# Supplementary Note: Sequence Changes in a Minibinder Against a Cytochrome c Domain-Containing Protein

An arginine held between the two cysteines of a Cys-Ala-Arg-Cys-His motif is the most distinctive feature of this site. The motif is the classic heme-attachment signature of c-type cytochromes, and the target is a cytochrome c domain-containing protein from the FCB group. The structures and binding effects described here are computational inferences, not experimental observations.

Target sequence: MFVNLARNWFVVCLVALTTCGCTASPGRKVYIESGCARCHGGGLSGTQMGPPLKDLQQNWGKDQLLKFLKSPNGYKKQNERLQRIAARFRVPMPAFSMDDTSRGRLADYLLEQSK

Starting binder sequence: SAELMKRILKLAESSKNLDEFVSGFYEKYAPELIRDMKKAKDDGDDASYDAYKNFYEGLGDDYKEAKKTGEEETFHKGNIQFIKFLVKFFEENQ

Predicted structure:
């Protein structure tokens, strides 16, 4: 039998091998399910519609990032750096309707993964 | 156009999974989307051109990544949210 231990470690290992680069954190799930990757890239490298997300911890604390994610346009109005970044793109970043738990998971993911 | 993106949204929401959606999109709507993208470029409508190009190329890239990582359901949900965003974008840009 495919060893399968339980149900079967070998099957689990095979699945893990096919998911190379596993970043299945709760925050990554939010990042992808909310559509963020279509503008910022699945690897946070940016696209024509959104900037790369690199080294966010250099400009962002978690509380500030949470405020931005909740109201991007409102937060941007008070921040010249964000205004300059946004001016490079023809489409504004939307506000996302998500609960506070999901927003926290997203913020943690962005701060860690952008390093 | 907003109407094209609304039809694509209905296809995505009625599809069982990412594979069914991607296949249906390429069969049913890709030619029209490419024509609309070309028209936006010819008309100098750079914002619409960027949105069409991002959707077309991004769907293919997301599909490849989803198959690589096994995240098809998560990417399918994300595609639905992005299409909803594009519907709003096109409605507001007229």
């Amino acid at each position: 039998m495919f060893v399968n231990l339980a149900r079967n470690w070998f099957v689990v290992c095979l699945v893990a091998l096919t998911t190379c680069g596993c970043t299945a954190s709760p925050g990554r799930k939010v990042y992808i399910e909310s559509g963020c990757a279509r503008c910022h890239g699945g690897g946070l490298s940016g696209t024509q519609m959104g900037p790369p997300l690199k080294d966010l911890q250099q400009n962002w604390g978690k509380d500030q990032l949470l405020k931005f994610l909740k109201s991007p346009n409102g937060y941007k109005k008070q921040n010249e750096r964000l205004q300059r970044i946004a001016a490079r793109f023809r489409v504004p970043m939307p506000a996302f309707s998500m609960d506070d738990t999901s927003r926290g998971r997203l913020a943690d993911y962005l701060l860690e993964q952008s390093k | 156009s907003a109407e094209l993106m609304k039809r694509i949204l209905k296809l995505a929401e009625s599809s069982k999974n990412l594979d069914e959606f991607v296949s249906g999109f390429y069969e049913k709507y890709a030619p029209e989307l490419i024509r609309d993208m070309k028209k936006a470029k010819d008309d100098g409508d750079d914002a619409s051109y960027d949105a069409y190009k991002n959707f077309y190329e991004g769907l293919g890239d997301d599909y490849k990544e989803a198959k690589k990582t096994g995240e098809e359901e998560t990417f399918h949900k994300g595609n639905i949210q992005f299409i909803k965003f594009l519907v709003k974008f096109f409605e507001e840009n007229q």

The arginine is target Arg38. Around it lie a helical face (Arg28, Lys29, Ile32, Glu33, Ser34) and loops contributing Thr47, Gln48, Met49, Arg90, Val91, Pro92 and Pro94. The binder is a 94-residue minibinder that meets this surface with its helices 3 and 4. In the starting model, binder Asn54 and Asn79 hydrogen-bond to Arg38, Asp62 forms a salt bridge with it, and Phe82 packs against it. Each step below is compared with the reference, meaning the best design so far.

**Step 1.** The mutations are glycine 58 to tryptophan, leucine 59 to phenylalanine, and phenylalanine 82 to isoleucine. In the starting design, Gly58 and Leu59 on helix 3 only graze target Arg38, while Phe82 on helix 4 packs on Arg38 and Met49. Under these mutations, the interface with the target is predicted to become weaker, and the starting design remains the reference. Trp58 now packs on Arg38, but Ile82 no longer reaches Met49, and the hydrogen bonds from Asn54 and Phe55 to Arg38 disappear. The added bulk probably disturbs this polar network, although the three mutations cannot be separated.

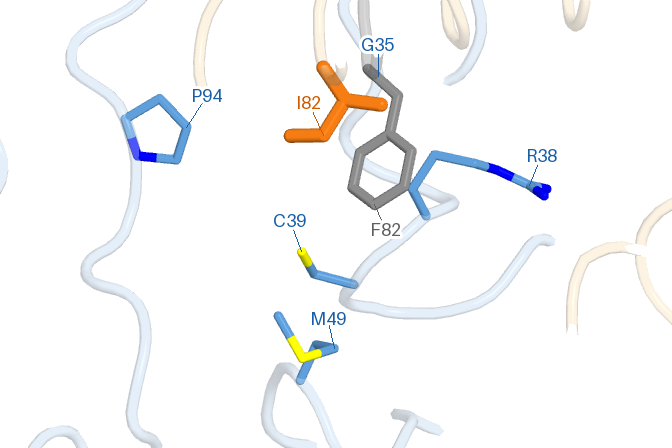
Phenylalanine 82 to isoleucine, with the old side chain in gray, the new one in orange, and target residues Gly35, Arg38, Cys39, Met49 and Pro94 in blue. Each close-up shows one of several predicted models, with close polar atoms joined by dashes; the text follows the consensus of the predictions, so the two can differ.

**Step 2.** The mutations are lysine 53 to tyrosine, glutamate 65 to lysine, and phenylalanine 89 to leucine. Lys53 lies near target Gln48 and Glu65 near target Arg28, both with only marginal contact; Phe89, late in helix 4, packs on Val91. Our model suggests that the combination enhances recognition of the target, and this variant becomes the reference. Leu89 still packs on Val91, Tyr53 stays at the edge of Gln48, and Lys65 has no lasting contact. These contacts hardly change, so they do not explain the gain or show which mutation provides it.

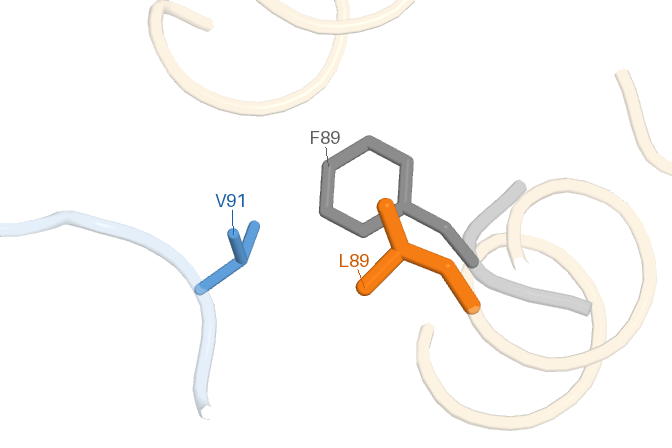
Phenylalanine 89 to leucine, shown beside target Val91.

**Step 3.** The mutations are phenylalanine 75 to aspartate and glycine 78 to alanine, both on helix 4. Phe75 packs on target Ile32, and Gly78 makes a backbone-to-backbone hydrogen bond with target Glu33. Against the target, the double variant is predicted to perform far worse than the running best, so the reference is unchanged. The model cannot place this variant reliably, and no new contacts can be read from it. A charged aspartate is a poor replacement for an aromatic ring against isoleucine, which may account for part of the loss; the share due to Ala78 is unknown.

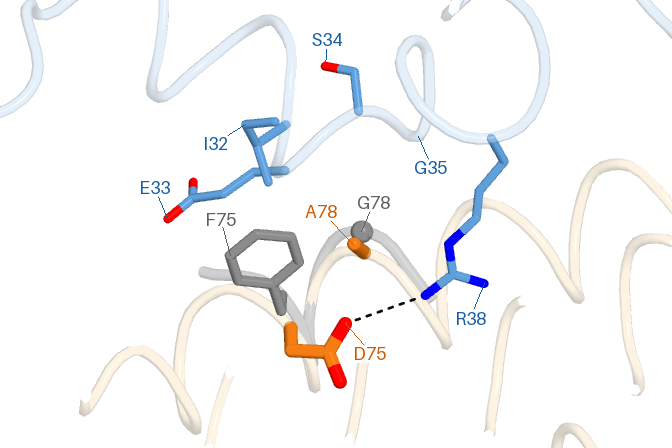
Glycine 78 to alanine and phenylalanine 75 to aspartate, with target residues Ile32, Glu33, Ser34, Gly35 and Arg38.

**Step 4.** The mutations are aspartate 62 to tyrosine, asparagine 79 to aspartate, and leucine 89 to arginine. In the reference, Asp62 forms a salt bridge with target Arg38, Asn79 hydrogen-bonds to the same arginine, and Leu89 packs on Val91. Carrying these mutations, the complex with the target is predicted to be far less stable than the running best, and the reference stays in place. Again the variant has no dependable pose. One plausible contributor is Arg89, which would set a positive charge against nonpolar Val91, but the trio is not resolved into separate effects.

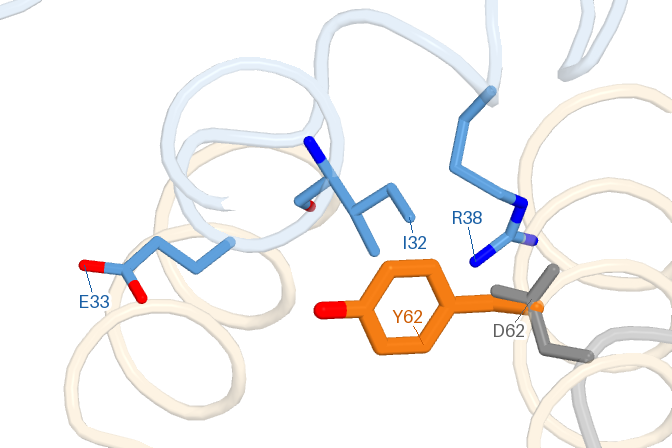
Aspartate 62 to tyrosine, with the variant laid onto the earlier design's pose near target Ile32, Glu33 and Arg38.

**Step 5.** The mutations are aspartate 62 to glutamine and threonine 74 to tryptophan. Asp62 pairs with target Arg38 through charge, and Thr74 packs on target Lys29, Ile32 and Glu33. Relative to the running best, the pair is predicted to make the interaction with the target stronger, and it is carried forward as the new reference. Gln62 gives up the salt bridge but packs on Arg38 and hydrogen-bonds to the backbone of Ala37. Trp74 keeps the threonine's contacts and adds Arg28. The larger aromatic surface may help, though the gain belongs to the pair.

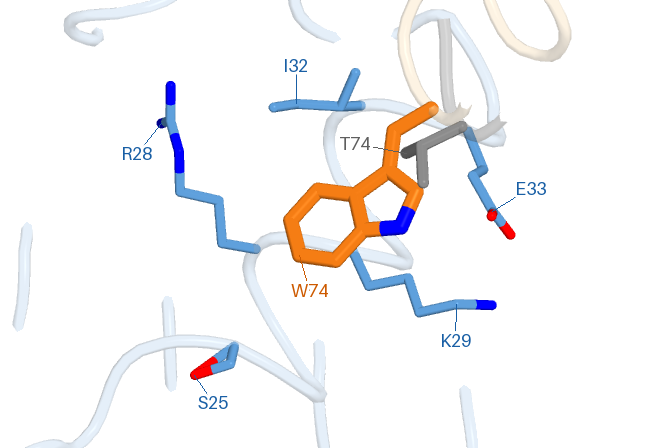
Threonine 74 to tryptophan, with target residues Ser25, Arg28, Lys29, Ile32 and Glu33.

**Step 6.** The mutations are aspartate 46 to leucine and tryptophan 74 to serine. Asp46, on helix 3, packs on target Arg90 and forms a salt bridge with it; Trp74 covers Arg28, Lys29, Ile32 and Glu33. Under these mutations, the interface with the target is predicted to become neither stronger nor weaker, and the reference is retained. Leu46 still packs on Arg90 without the charge pair. Ser74 touches only Ile32 and Glu33 but hydrogen-bonds to Glu33. That new polar contact may offset some of the lost aromatic surface.

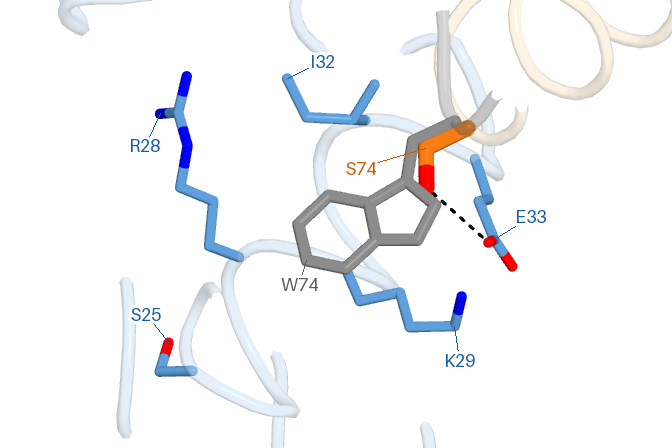
Tryptophan 74 to serine, with target residues Ser25, Arg28, Lys29, Ile32 and Glu33.

**Step 7.** The mutations are glutamate 57 to aspartate and glutamine 62 to alanine, both on helix 3. Glu57 has no lasting contact with the target, whereas Gln62 packs on Arg38 and hydrogen-bonds to the backbone of Ala37. Our model suggests that the pair does not affect recognition of the target, and the reference does not change. Ala62 scarcely reaches Arg38, and the hydrogen bond from the Asn54 side chain to the Arg38 backbone is also lost. The lack of a penalty suggests that the Gln62 contacts add little on their own, unless Asp57 compensates in some way the contacts do not show.

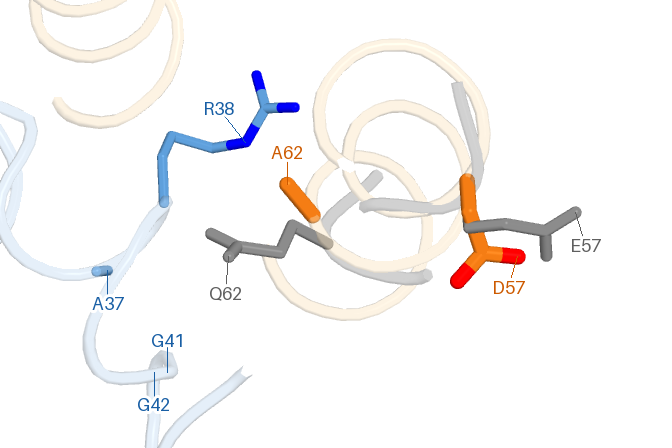
Glutamine 62 to alanine and glutamate 57 to aspartate, with target residues Ala37, Arg38, Gly41 and Gly42.

**Step 8.** The mutations are glutamate 71 to methionine and leucine 86 to histidine, both on helix 4. Glu71 forms a salt bridge with target Arg28, and Leu86 sits at the margin of Met49. Against the target, this variant is predicted to perform far worse than the running best, and the reference stands. Met71 packs on Arg28 but cannot pair with its charge, while His86 now packs on Met49. The hydrogen bonds from Asn54 to Arg38 vanish as well. Losing the charge pair is a likely contributor, with the effect of His86 unresolved.

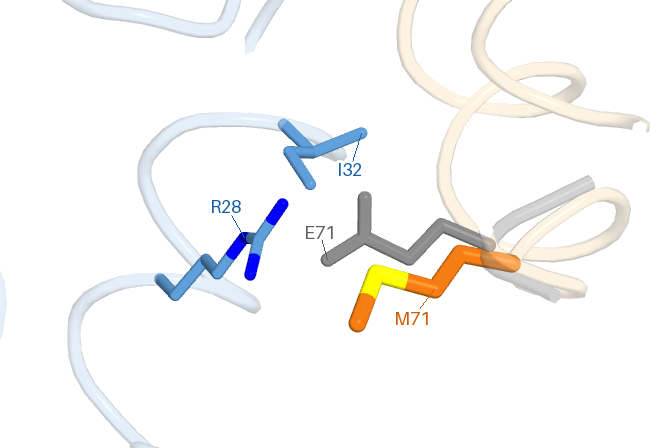
Glutamate 71 to methionine, with target residues Arg28 and Ile32.

**Step 9.** The mutations are aspartate 46 to tyrosine, asparagine 54 to tryptophan, and tryptophan 74 to glutamine. Asp46 forms a salt bridge with target Arg90, Asn54 hydrogen-bonds to Arg38 and Thr47 while packing on Met49, and Trp74 spans the helical face from Arg28 to Glu33. Carrying these mutations, the complex with the target is predicted to be less stable than the running best, so the reference remains. Tyr46 only packs on Arg90. Trp54 packs on Gln48 and Met49 but keeps only its backbone hydrogen bond to Arg38, and Gln74 contacts Ile32 and Glu33 alone. The loss of polar contacts probably outweighs the added packing.

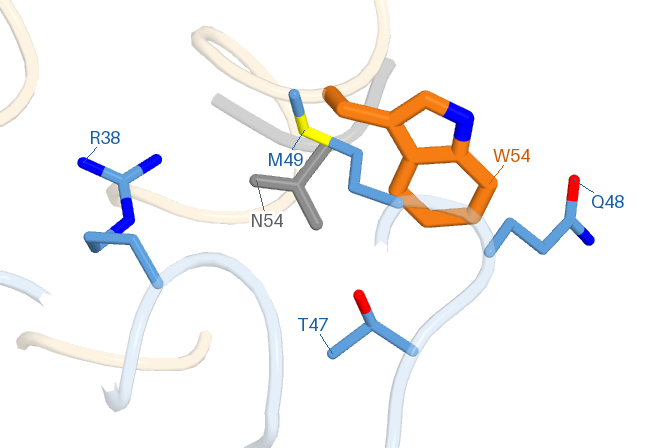
Asparagine 54 to tryptophan, with target residues Arg38, Thr47, Gln48 and Met49.

**Step 10.** The mutations are lysine 65 to glutamate, lysine 68 to glutamate, and phenylalanine 85 to histidine. Neither lysine on helix 3 holds a lasting contact; Phe85 on helix 4 packs on target Pro94. Relative to the running best, the trio is predicted to make the interaction with the target neither stronger nor weaker, and the reference is kept. His85 still packs on Pro94 and hydrogen-bonds to the backbone of Pro92, while Glu65 packs on Gly42. Histidine retains an aromatic ring and adds polarity, which may be why this proline-rich edge accepts it.

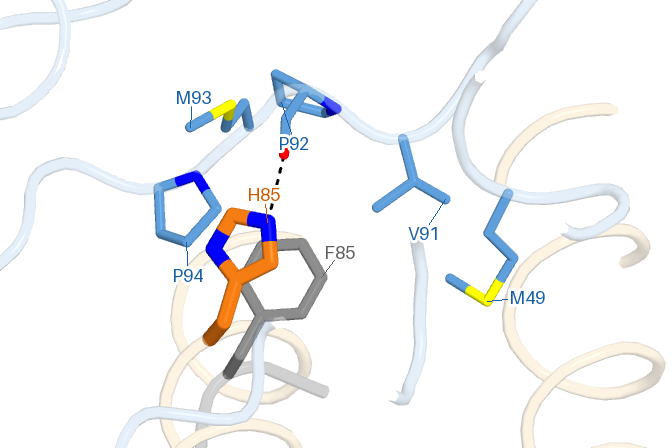
Phenylalanine 85 to histidine, with target residues Met49, Val91, Pro92, Met93 and Pro94.

**Step 11.** The mutations are leucine 59 to serine, glutamate 71 to methionine, and phenylalanine 82 to alanine. Leu59 only skirts target Arg38, Glu71 forms a salt bridge with Arg28, and Phe82 packs on Arg38, Cys39 and Met49. Under these mutations, the interface with the target is predicted to become weaker, and the reference holds. Ser59 gains a hydrogen bond to Arg38, but Met71 offers Arg28 packing alone, and Ala82 touches only Arg38. The smaller side chain at 82 and the missing charge at 71 are both plausible causes.

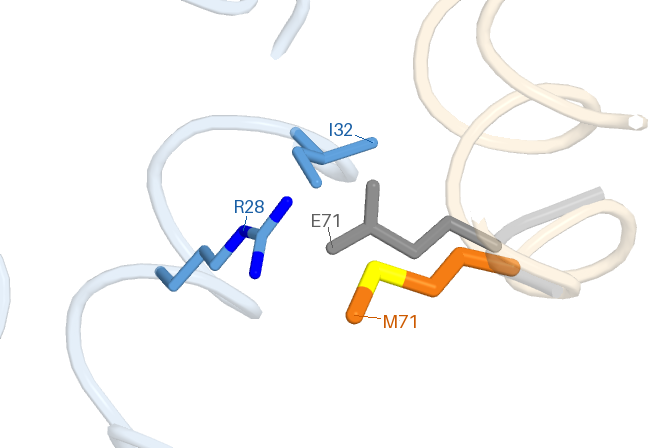
Glutamate 71 to methionine, shown with target residues Arg28 and Ile32.

**Step 12.** The mutations are glutamine 81 to leucine, leucine 86 to valine, and leucine 89 to methionine, all on helix 4. Gln81 packs on target Ser34, Leu86 lies at the fringe of Met49, and Leu89 packs on Val91. Our model suggests that the combination strongly hinders recognition of the target, and the reference is unchanged. No trustworthy placement emerges, so the new contacts are unknown. These are modest, mostly nonpolar substitutions, and the old contacts do not explain so large a predicted loss.

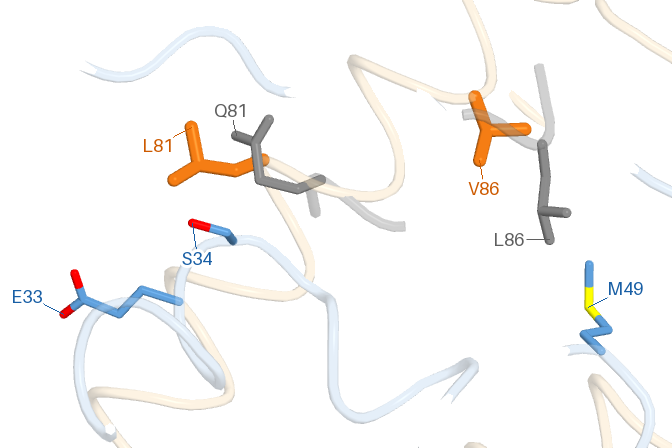
Glutamine 81 to leucine and leucine 86 to valine, with the variant laid onto the earlier design's pose near target Glu33, Ser34 and Met49.

**Step 13.** The mutations are leucine 59 to methionine and glutamate 71 to glutamine. Leu59 brushes target Arg38, and Glu71 forms a salt bridge with Arg28. Against the target, the double variant is predicted to perform on par with the running best, and the reference is not replaced. Met59 behaves much like the leucine, and Gln71 exchanges the salt bridge for a hydrogen bond to Arg28. Keeping a polar partner for this arginine may be enough to preserve the interface.

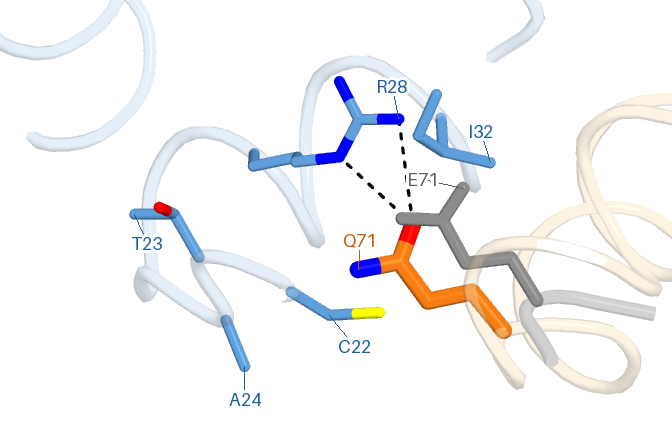
Glutamate 71 to glutamine, with target residues Cys22, Thr23, Ala24, Arg28 and Ile32.

**Step 14.** The mutations are tyrosine 26 to lysine, on helix 2, and lysine 65 to glutamate, on helix 3. Neither original residue has a lasting contact with the target. Carrying both, the complex with the target is predicted to be as stable as the running best, and the reference stays as it is. Lys26 remains free of the target, while Glu65 packs on Gly42. Several hydrogen bonds from Asn54 and Gln62 are absent from this model without a predicted cost. Both mutated positions appear peripheral, which fits the even outcome.

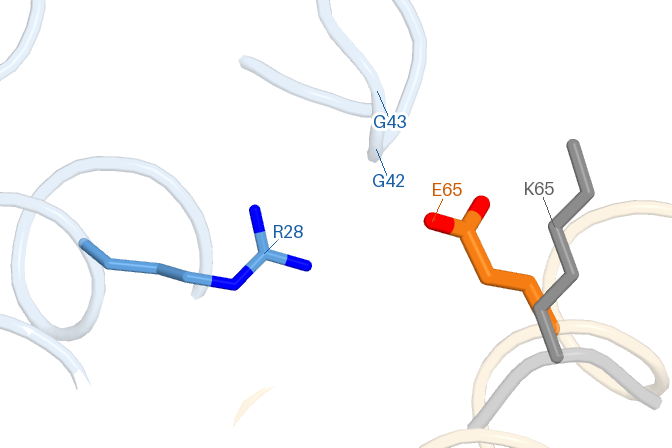
Lysine 65 to glutamate, with target residues Arg28, Gly42 and Gly43.

**Step 15.** The mutations are glutamate 71 to aspartate and glycine 78 to arginine. Glu71 forms a salt bridge with target Arg28, and Gly78 makes its backbone-to-backbone hydrogen bond with target Glu33. Relative to the running best, the pair is predicted to make the interaction with the target much weaker, and the reference persists. The model gives no reliable pose. Arginine is far bulkier than glycine at a point of close backbone contact, so crowding is a reasonable suspicion, but the shorter acid at 71 may also contribute.

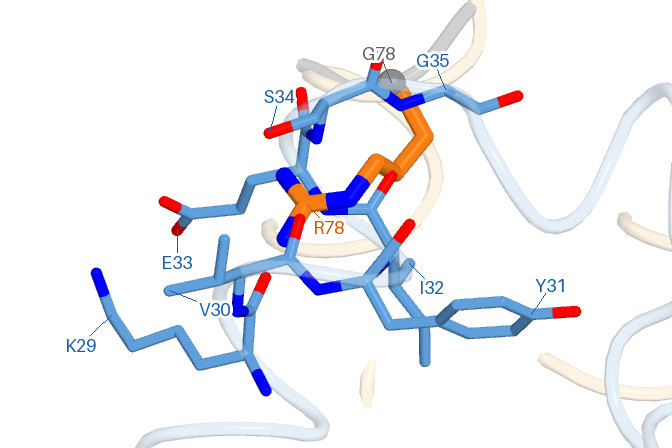
Glycine 78 to arginine, with the variant laid onto the earlier design's pose near target Lys29, Val30, Tyr31, Ile32, Glu33, Ser34 and Gly35.

**Step 16.** The mutations are tyrosine 52 to leucine, asparagine 54 to histidine, and tryptophan 74 to serine. Tyr52 has no lasting contact; Asn54 hydrogen-bonds to target Arg38 and Thr47 and packs on Met49; Trp74 covers Arg28, Lys29, Ile32 and Glu33. Under these mutations, the interface with the target is predicted to become neither stronger nor weaker, and the reference is again retained. His54 keeps a side-chain hydrogen bond to the Arg38 backbone and packs on Thr47 and Met49. Ser74 hydrogen-bonds to Glu33. Polar replacements at both positions may preserve enough of the original interactions.

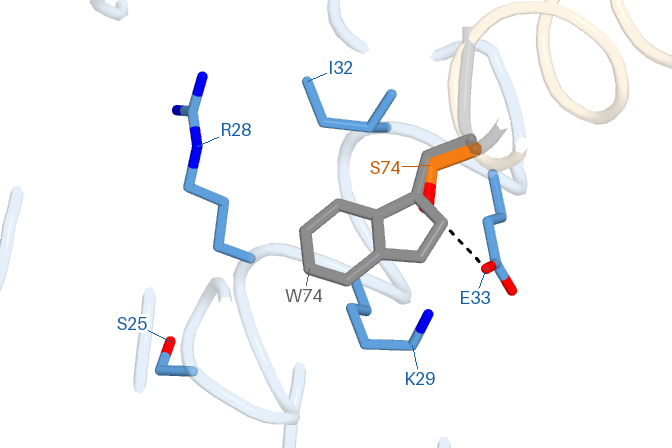
Tryptophan 74 to serine, shown with target residues Ser25, Arg28, Lys29, Ile32 and Glu33.

The best design overall is the one from step 5. It differs from the start by Tyr53, Lys65 and Leu89 from step 2, and Gln62 and Trp74 from step 5.

Final binder sequence: SAELMKRILKLAESSKNLDEFVSGFYEKYAPELIRDMKKAKDDGDDASYDAYYNFYEGLGDQYKKAKKTGEEEWFHKGNIQFIKFLVKLFEENQ

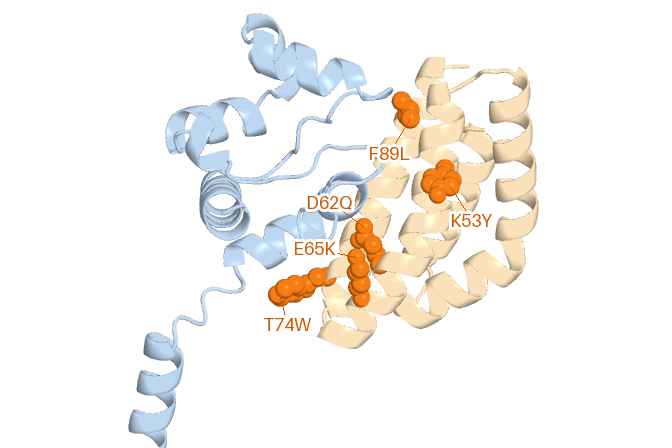
The whole final complex, with the target in pale blue, the binder in pale orange, and the side chains that differ from the start as orange spheres.

**What this target wants from a binder.** The predictions favor a helix 4 that lies close to the target's helical face. Position 78 is best left as glycine: both replacements accompany large predicted losses, though never alone. Position 75 favors a nonpolar aromatic against Ile32, and aspartate there is a risk. Position 71 should offer Arg28 a polar partner; glutamate or glutamine serves, while methionine appears only in weaker variants. Phenylalanine at 82 is favored for its reach across Arg38 and Met49, since smaller replacements occur only in weaker combinations.

Position 89 suits leucine against Val91, and arginine is best avoided; methionine also appears in a much weaker variant, for reasons that remain unclear. At 85, an aromatic ring suits Pro94, and histidine is tolerated. On helix 3, position 54 favors a side chain that can hydrogen-bond near Arg38, such as asparagine or histidine, over tryptophan.

Other positions are more forgiving. Tryptophan at 74 arrives with a predicted gain, yet serine matches it in two combinations. Glutamine at 62 can give way to alanine, and position 46 tolerates the loss of its salt bridge with Arg90 when leucine takes its place. Position 65 accepts either charge in the later combinations. The overall preference is for polar partners around the target's arginines, nonpolar packing on Ile32, Met49 and Val91, and no added bulk where the backbones meet.